# A minibinder at the loops of a Rhodobacterales N-acetyltransferase

A loop histidine with aromatic neighbours marks this site on an N-acetyltransferase from Rhodobacterales. Another stretch of the site is rich in aspartate and glutamate. All structures and binding effects described here are model predictions, and experiments might tell a different story.

Target sequence: MKCQIDYADPTHPQITELLRQSHNLMDELFPDETNNYLEIEALLDKAVHFFAAQDINGKYVGCGAFVLFSDYAEIKSMFVDPNYRGKRIGDALLVHMLGTMADNSVPVVRLETGTLLKSALNLYRKHGFQYCDAFAHYTENNYSVFMEKKLII

Starting binder, 93 residues: MVRLDLSPLSPELRALVEDLMREAREEGVDEYDIREVVEGALRQAARSAGGGDDLSVVTPDSFRLELLHRSGAQDKRIRRAARVLYRAHRASE

Predicted starting complex, target first:
Amino acid sequence: MKCQIDYADPTHPQITELLRQSHNLMDELFPDETNNYLEIEALLDKAVHFFAAQDINGKYVGCGAFVLFSDYAEIKSMFVDPNYRGKRIGDALLVHMLGTMADNSVPVVRLETGTLLKSALNLYRKHGFQYCDAFAHYTENNYSVFMEKKLII
Amino acid sequence: MVRLDLSPLSPELRALVEDLMREAREEGVDEYDIREVVEGALRQAARSAGGGDDLSVVTPDSFRLELLHRSGAQDKRIRRAARVLYRAHRASE
Repeated sequence: MKCQIDYADPTHPQITELLRQSHNLMDELFPDETNNYLEIEALLDKAVHFFAAQDINGKYVGCGAFVLFSDYAEIKSMFVDPNYRGKRIGDALLVHMLGTMADNSVPVVRLETGTLLKSALNLYRKHGFQYCDAFAHYTENNYSVFMEKKLII
Repeated sequence: MVRLDLSPLSPELRALVEDLMREAREEGVDEYDIREVVEGALRQAARSAGGGDDLSVVTPDSFRLELLHRSGAQDKRIRRAARVLYRAHRASE
């Protein structure tokens, strides 16, 4: 299925519904103290690059973001509508964000994801991410996986 | 409780940090949580800028980004304190 990926407004009603679904899923799967998601108002920060995927009818069917820090970017808020899974929308979002990071001369991208989110882990491995230690303020725990990809060698 | 020394900060950043801490106290955030978040954010901002332990390299923007990151932190105490501090920082801009 073809979709269009572009910068998007995280306050758009369809996007806030996607983000709510993502947070509810994380809350069901993992203890509260291990959930690492940004509130919508934080997604409006100038350091945050927020993208969404639209189907041919203009419906928002997925989203993803990265936060620019001084020496790396961190992927956040990746989610695809369950009814649109298996259509490579997550791949398209990730490829778009990696290209945007390269345009911003980002040397490395990092992420945290849940150990039980096997499709997300497979997506990141397919795109060359490797496991790494917890970074920044994160701590190691039994529910989180940390991954990184060098963008400038 | 760890003593927080703000003297290495630029006068602009020190005034901002003091204002944010005061606002967080007025919102009822526990003093230990405020100090832990502020110290952690300042130290990480300095390390990310290549300054090691040198807090003089920290800017209002680099501090804001560390508050932003901690607003999604694992620890509920840290997360809640960071959200209050981050919102106050955004309001000061």

At the outset, binder helix 3 reaches from target D45 to target F69 and the histidine, H137, with helix 2 alongside. A loop then leads to binder helix 4, which faces target D32, E39 and E41. Each variant makes swaps in the incumbent, the best binder so far.

## The acidic stretch and helix 3

The variant K76->M/R79->H, in helix 4, is predicted to leave binding about the same. Binder K76 rests against target D32, and R79 grazes target D32 and N35. Neither replacement keeps a lasting contact, so these light interactions seem dispensable. The starting design remains the incumbent.

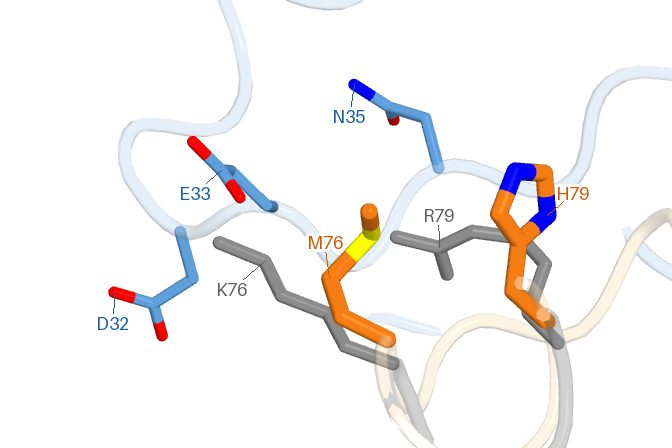
K76->M/R79->H near target D32, E33 and N35, with old side chains gray, new ones orange and target residues blue. The close-ups each come from a single predicted structure, whose polar contacts are dashed; the text goes by what most predictions agree on, which may be fewer bonds.

In helix 3, R64->F/L65->F is predicted to diminish binding sharply. Binder R64 forms a salt bridge with target D45, and L65 lies against target F69. The variant has no reliable placement on the target. Lost charge pairing or added bulk could be responsible.

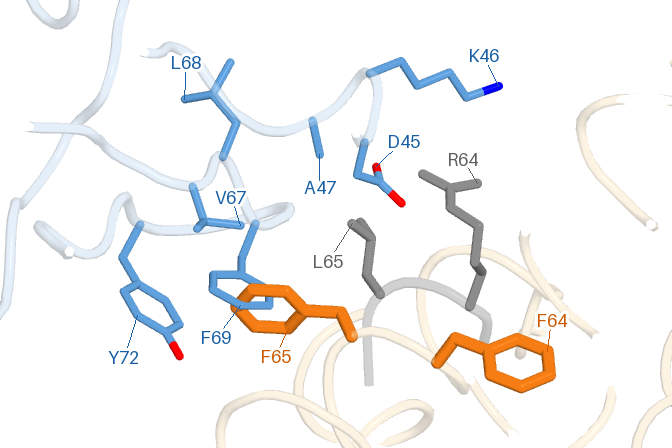
R64->F/L65->F laid onto the earlier pose, beside target D45, K46 and F69.

Predicted binding hardly moves with A73->S/R87->K/R90->N, which is not kept. Binder loop position 73 only skims the target either way. In helix 4, lysine preserves the salt bridge from position 87 to target E39, though not to E41, while N90 hydrogen-bonds to target E41, whose backbone R90 had held. Similar chemistry probably explains the tolerance.

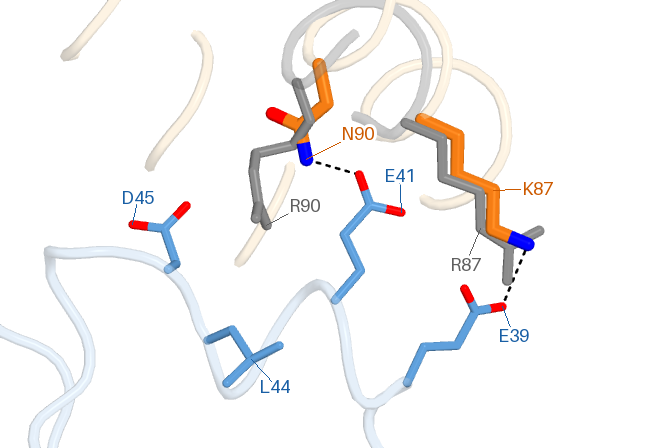
R87->K/R90->N beside target E39 and E41.

L68->Q/R90->F is expected to diminish binding greatly. Binder L68, in helix 3, sits against target A42 and D45, and R90 bonds to the target E41 backbone. The swaps put a polar amide in a packing position and remove a hydrogen-bond donor. Either might hurt, but no dependable pose emerges to show how.

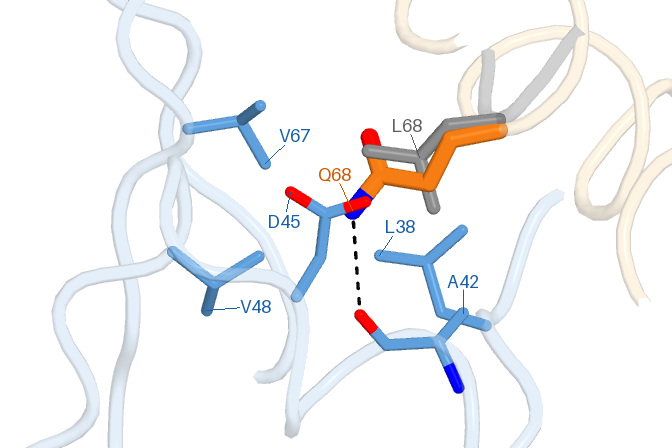
L68->Q among target L38, A42, D45 and V67.

With R70->A/A73->G, computed binding is essentially unchanged, and the incumbent stays. Binder position 70, in helix 3, gives up its packing against target H137, while G73 merely brushes target N35 and N36. Binder R79 gains a hydrogen bond to the target N35 backbone, which may offset the loss.

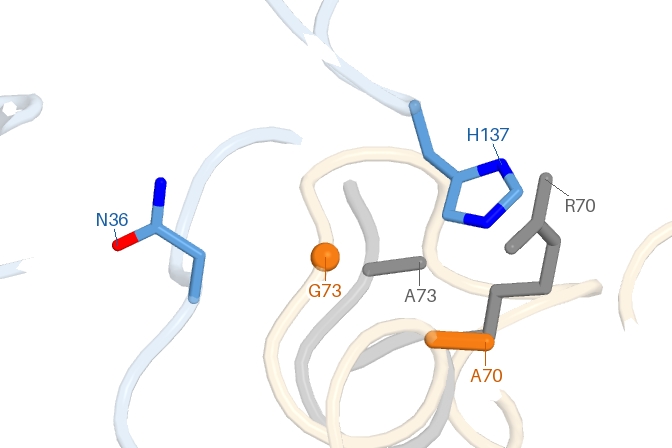
R70->A/A73->G near target N36 and H137.

## The binder loop and the histidine patch

The loop swaps Q74->G/D75->P are predicted to boost binding, and the variant becomes the incumbent. Binder Q74 had hydrogen-bonded to target T139, whereas G74 bonds through its backbone to target N36. P75 grazes target E33, where D75 had no stable partner.

Nearby, the backbones of binder G72 and A73 gain bonds to target K76 and H137 respectively, and A73 settles against target Y138, although binder R90 releases target E41. Flexible glycine beside rigid proline plausibly reshapes the loop, and removing a negative charge near acidic target residues may also help.

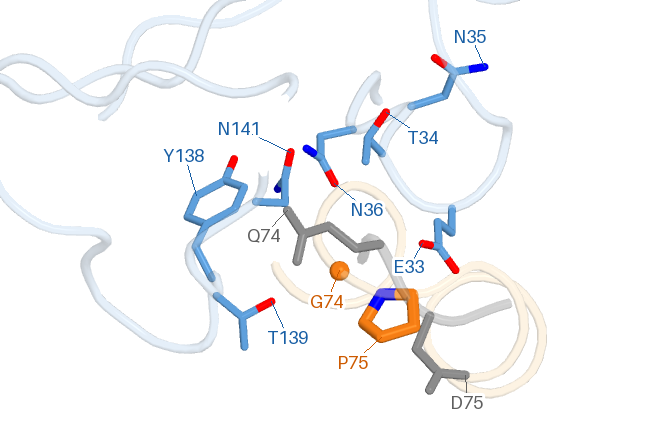
Q74->G/D75->P with target E33, N36, Y138 and T139.

Q44->E/E66->Q, spanning helices 2 and 3, is also modelled to boost binding and is carried forward. Neither position had a persistent contact. Now binder E44 leans on target A136 and H137, and Q66 hydrogen-bonds to that histidine. Binder R47 and S48 also engage target D71, while the new bonds from binder G72 and A73 lapse. Net charge is unchanged, suggesting that the placement of acid and amide matters.

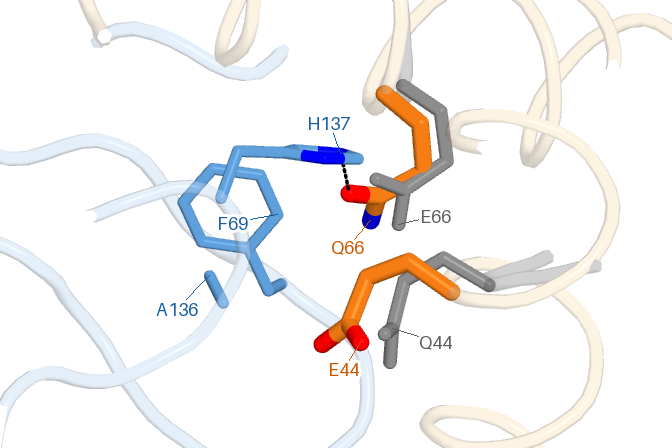
Q44->E/E66->Q beside target F69, A136 and H137.

S71->Q/A73->G, where helix 3 meets the loop, is predicted to diminish binding severely. Binder position 71 stays in marginal contact, but position 73 trades packing on target H137 and Y138 for backbone bonds to target N35 and N36. Binder E44 and Q66 also lose the histidine. Glycine was tolerated before A73 had this packing, so the methyl group may now matter, though Q71 could share the blame.

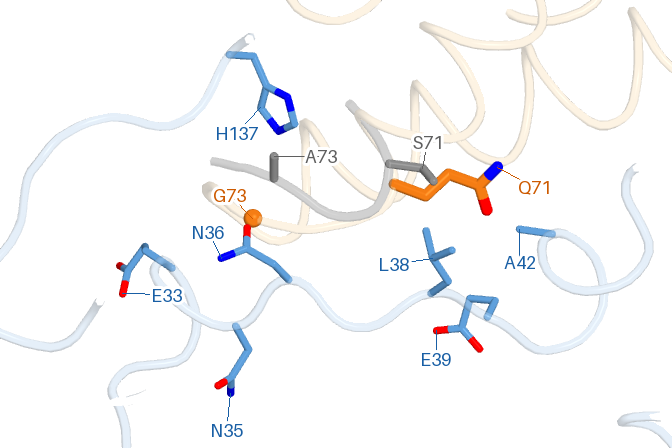
S71->Q/A73->G near target N35, N36, L38 and H137.

For L65->Y/A73->N, the prediction is greatly diminished binding. In the incumbent, L65 fits against target A47 and F69, and A73 against target H137 and Y138. Larger, more polar groups may suit these spots poorly, but the variant's pose is too uncertain to confirm it.

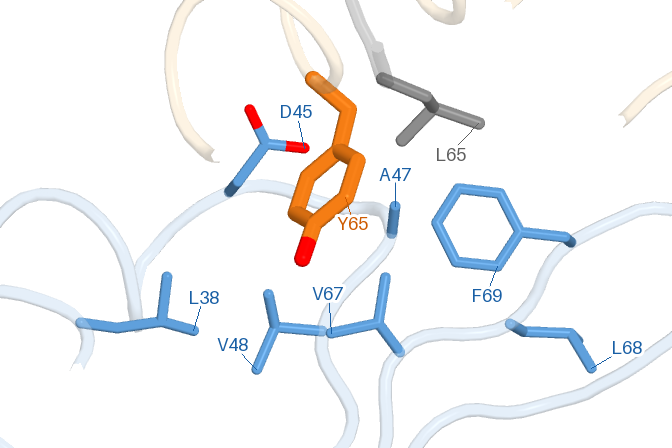
L65->Y beside target A47, V67 and F69.

H69->Q/R70->A/P75->N is predicted to boost binding and takes over as incumbent. In helix 3, binder Q69 keeps the old histidine's hydrogen bond to target E74 and its packing on target F69, A136 and H137. It leaves target Y138 but adds a bond to the H137 backbone. Binder A70 still meets target H137, and N75, like proline, only brushes target E33.

Elsewhere, binder G72 regains its bond to target K76, and binder L68 shifts from target A42 to V67. A flexible amide that both donates and accepts hydrogen bonds may suit position 69, although its contribution is not isolated.

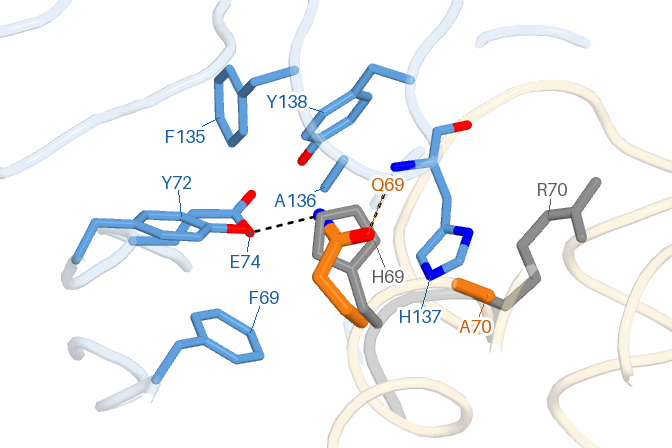
H69->Q/R70->A among target F69, E74, A136 and H137.

E44->Q/A70->R/G74->Q, which restores three starting residues, is expected to diminish binding steeply. Binder Q74 hydrogen-bonds to target N36, T139, N141 and S144, and R70 keeps alanine's contact with target H137. However, binder Q44 loses its packing, Q66 loses target H137, and R47 loses its salt bridge to target D71. Extra loop bonds apparently cannot repay these losses.

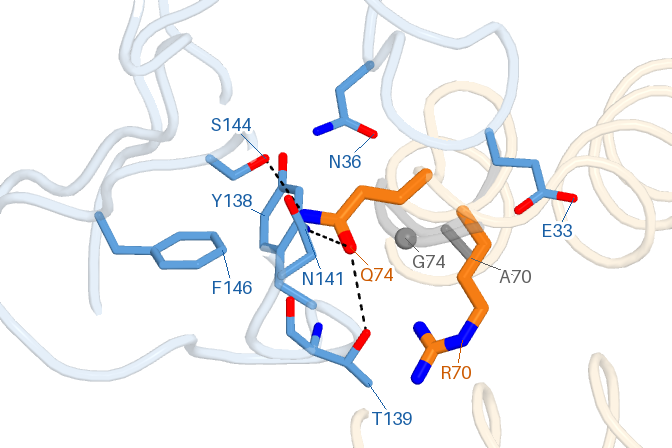
A70->R/G74->Q with target N36, Y138, T139, N141 and S144.

## Around target D45 and K76

A41->T/G72->N/Y86->N is computed to diminish binding heavily. Binder position 41, in helix 2, remains at the fringe of target H137. At the end of helix 3, N72 presses on target L38 in place of glycine's backbone bond to target K76. In helix 4, the shorter N86 loses tyrosine's packing on target A42 and hydrogen bond to target D45. Either loss could contribute.

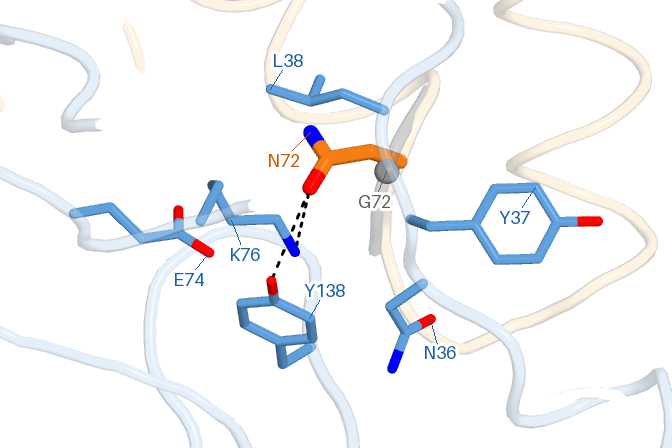
G72->N near target Y37, L38 and K76.

Binding is predicted to diminish sharply with Q69->I/Y86->K, which yields no trustworthy pose. Isoleucine's side chain cannot make glutamine's hydrogen bonds to target E74 and H137, and lysine lacks the ring that lay on target A42. The two effects cannot be separated.

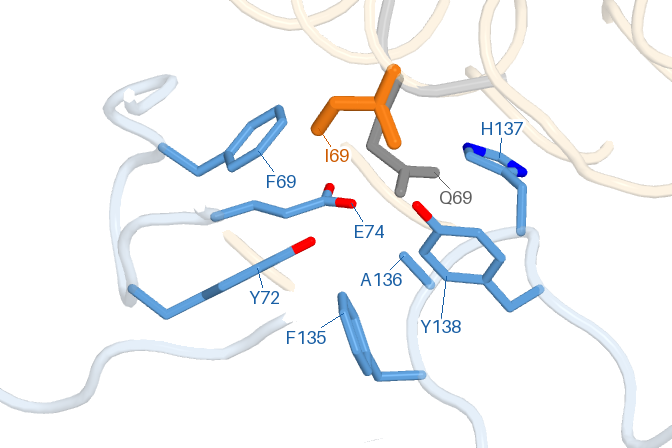
Q69->I laid onto the earlier pose, among target F69, E74 and H137.

R64->D/R90->N is likewise modelled to diminish binding greatly, with no clear placement. The incumbent's arginines bond to target D45 and, once more, the target E41 backbone. Because N90 was tolerated earlier, suspicion falls on binder D64, which would set one negative charge against another.

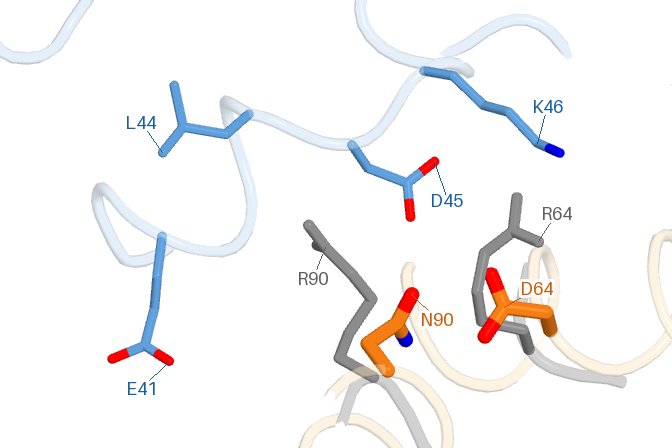
R64->D/R90->N beside target E41, D45 and K46.

With R64->E/G72->H/R87->S, predicted binding diminishes by a wide margin. Binder H72 retains the backbone bond to target K76, hydrogen-bonds to target D45 and packs broadly, including on target L38 and V67. Yet binder L68 loses those same packing partners, and positions 64 and 87 forfeit their salt bridges to target D45, E39 and E41. Stripping positive charge opposite this acidic surface is a likely cost.

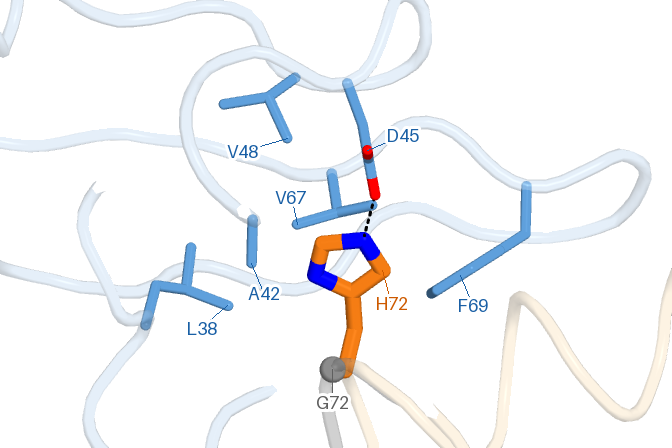
G72->H, with the old binder laid onto the new pose, among target L38, D45 and V67.

G72->S/K76->R leaves predicted binding about level and is not adopted. Binder S72 still hydrogen-bonds to target K76 and adds packing on target Y37 and L38. Binder R76 preserves the salt bridge that the incumbent's lysine now makes with target D32. Both swaps appear conservative enough to fit.

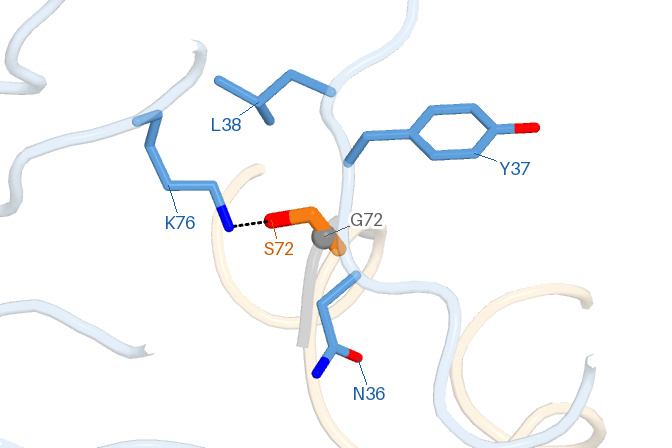
G72->S beside target Y37, L38 and K76.

E44->R/G72->S/Y86->F is predicted to diminish binding strongly. Binder R44 still meets target H137 and adds a hydrogen bond, but binder Q66 loses that histidine, and R47 and S48 let go of target D71. Binder F86 still rests on target A42 but lacks the hydroxyl that bonded to target D45. S72 keeps its bond to target K76 and was just tolerated, making the charge reversal or the missing hydroxyl the likelier cause.

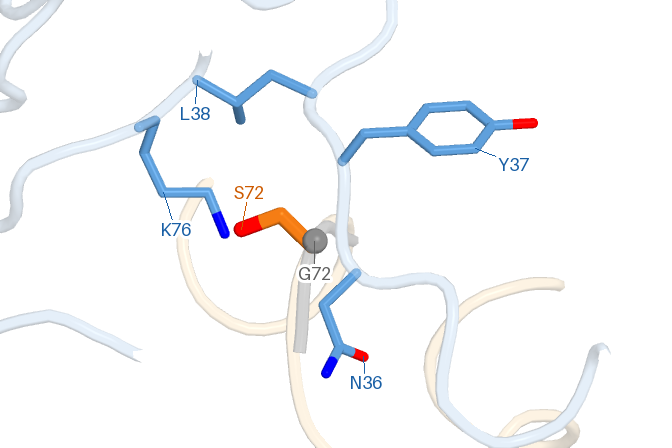
G72->S with target N36, Y37, L38 and K76.

## The interface as a whole

The best design carries Q44->E/E66->Q/H69->Q/R70->A/Q74->G/D75->N. Together these swaps are predicted to boost binding greatly over the start, and the interface is modelled with confidence.

Final sequence: MVRLDLSPLSPELRALVEDLMREAREEGVDEYDIREVVEGALREAARSAGGGDDLSVVTPDSFRLQLLQASGAGNKRIRRAARVLYRAHRASE

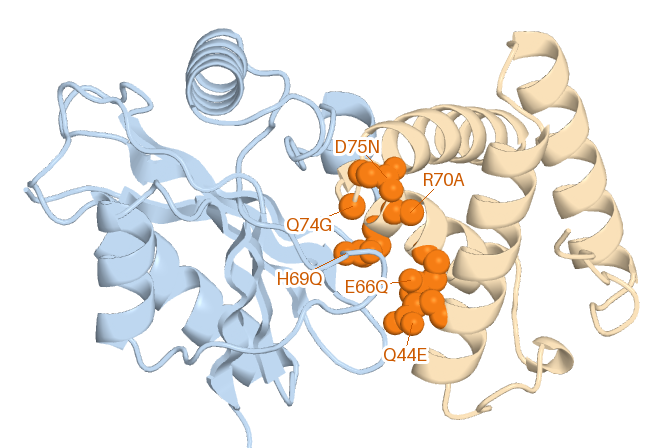
The final complex, with the target pale blue, the binder pale orange and side chains that differ from the start as orange spheres.

The predictions favor a binder that surrounds target H137. Binder E44, A70 and A73 supply packing, while glutamines at 66 and 69 supply hydrogen bonds, the latter also to target E74. Binder R47 and S48 hold target D71. Leucines at binder 65 and 68 suit the nonpolar surface of target F69, L38 and V67, and the favored backbone has a small residue at 72 and glycine at 74.

Along the acidic stretch, the predictions favor positive side chains at binder 64 and 87, with the unvaried R83 also pairing with target E39, and a tyrosine at 86 offering both ring and hydroxyl. They argue against acids at binder 64, aromatic or polar replacements for the leucines, and a nonpolar residue at 69, though each warning rests on combined swaps. New contacts tend not to pay when they come at the expense of the salt bridges or the hold on target H137.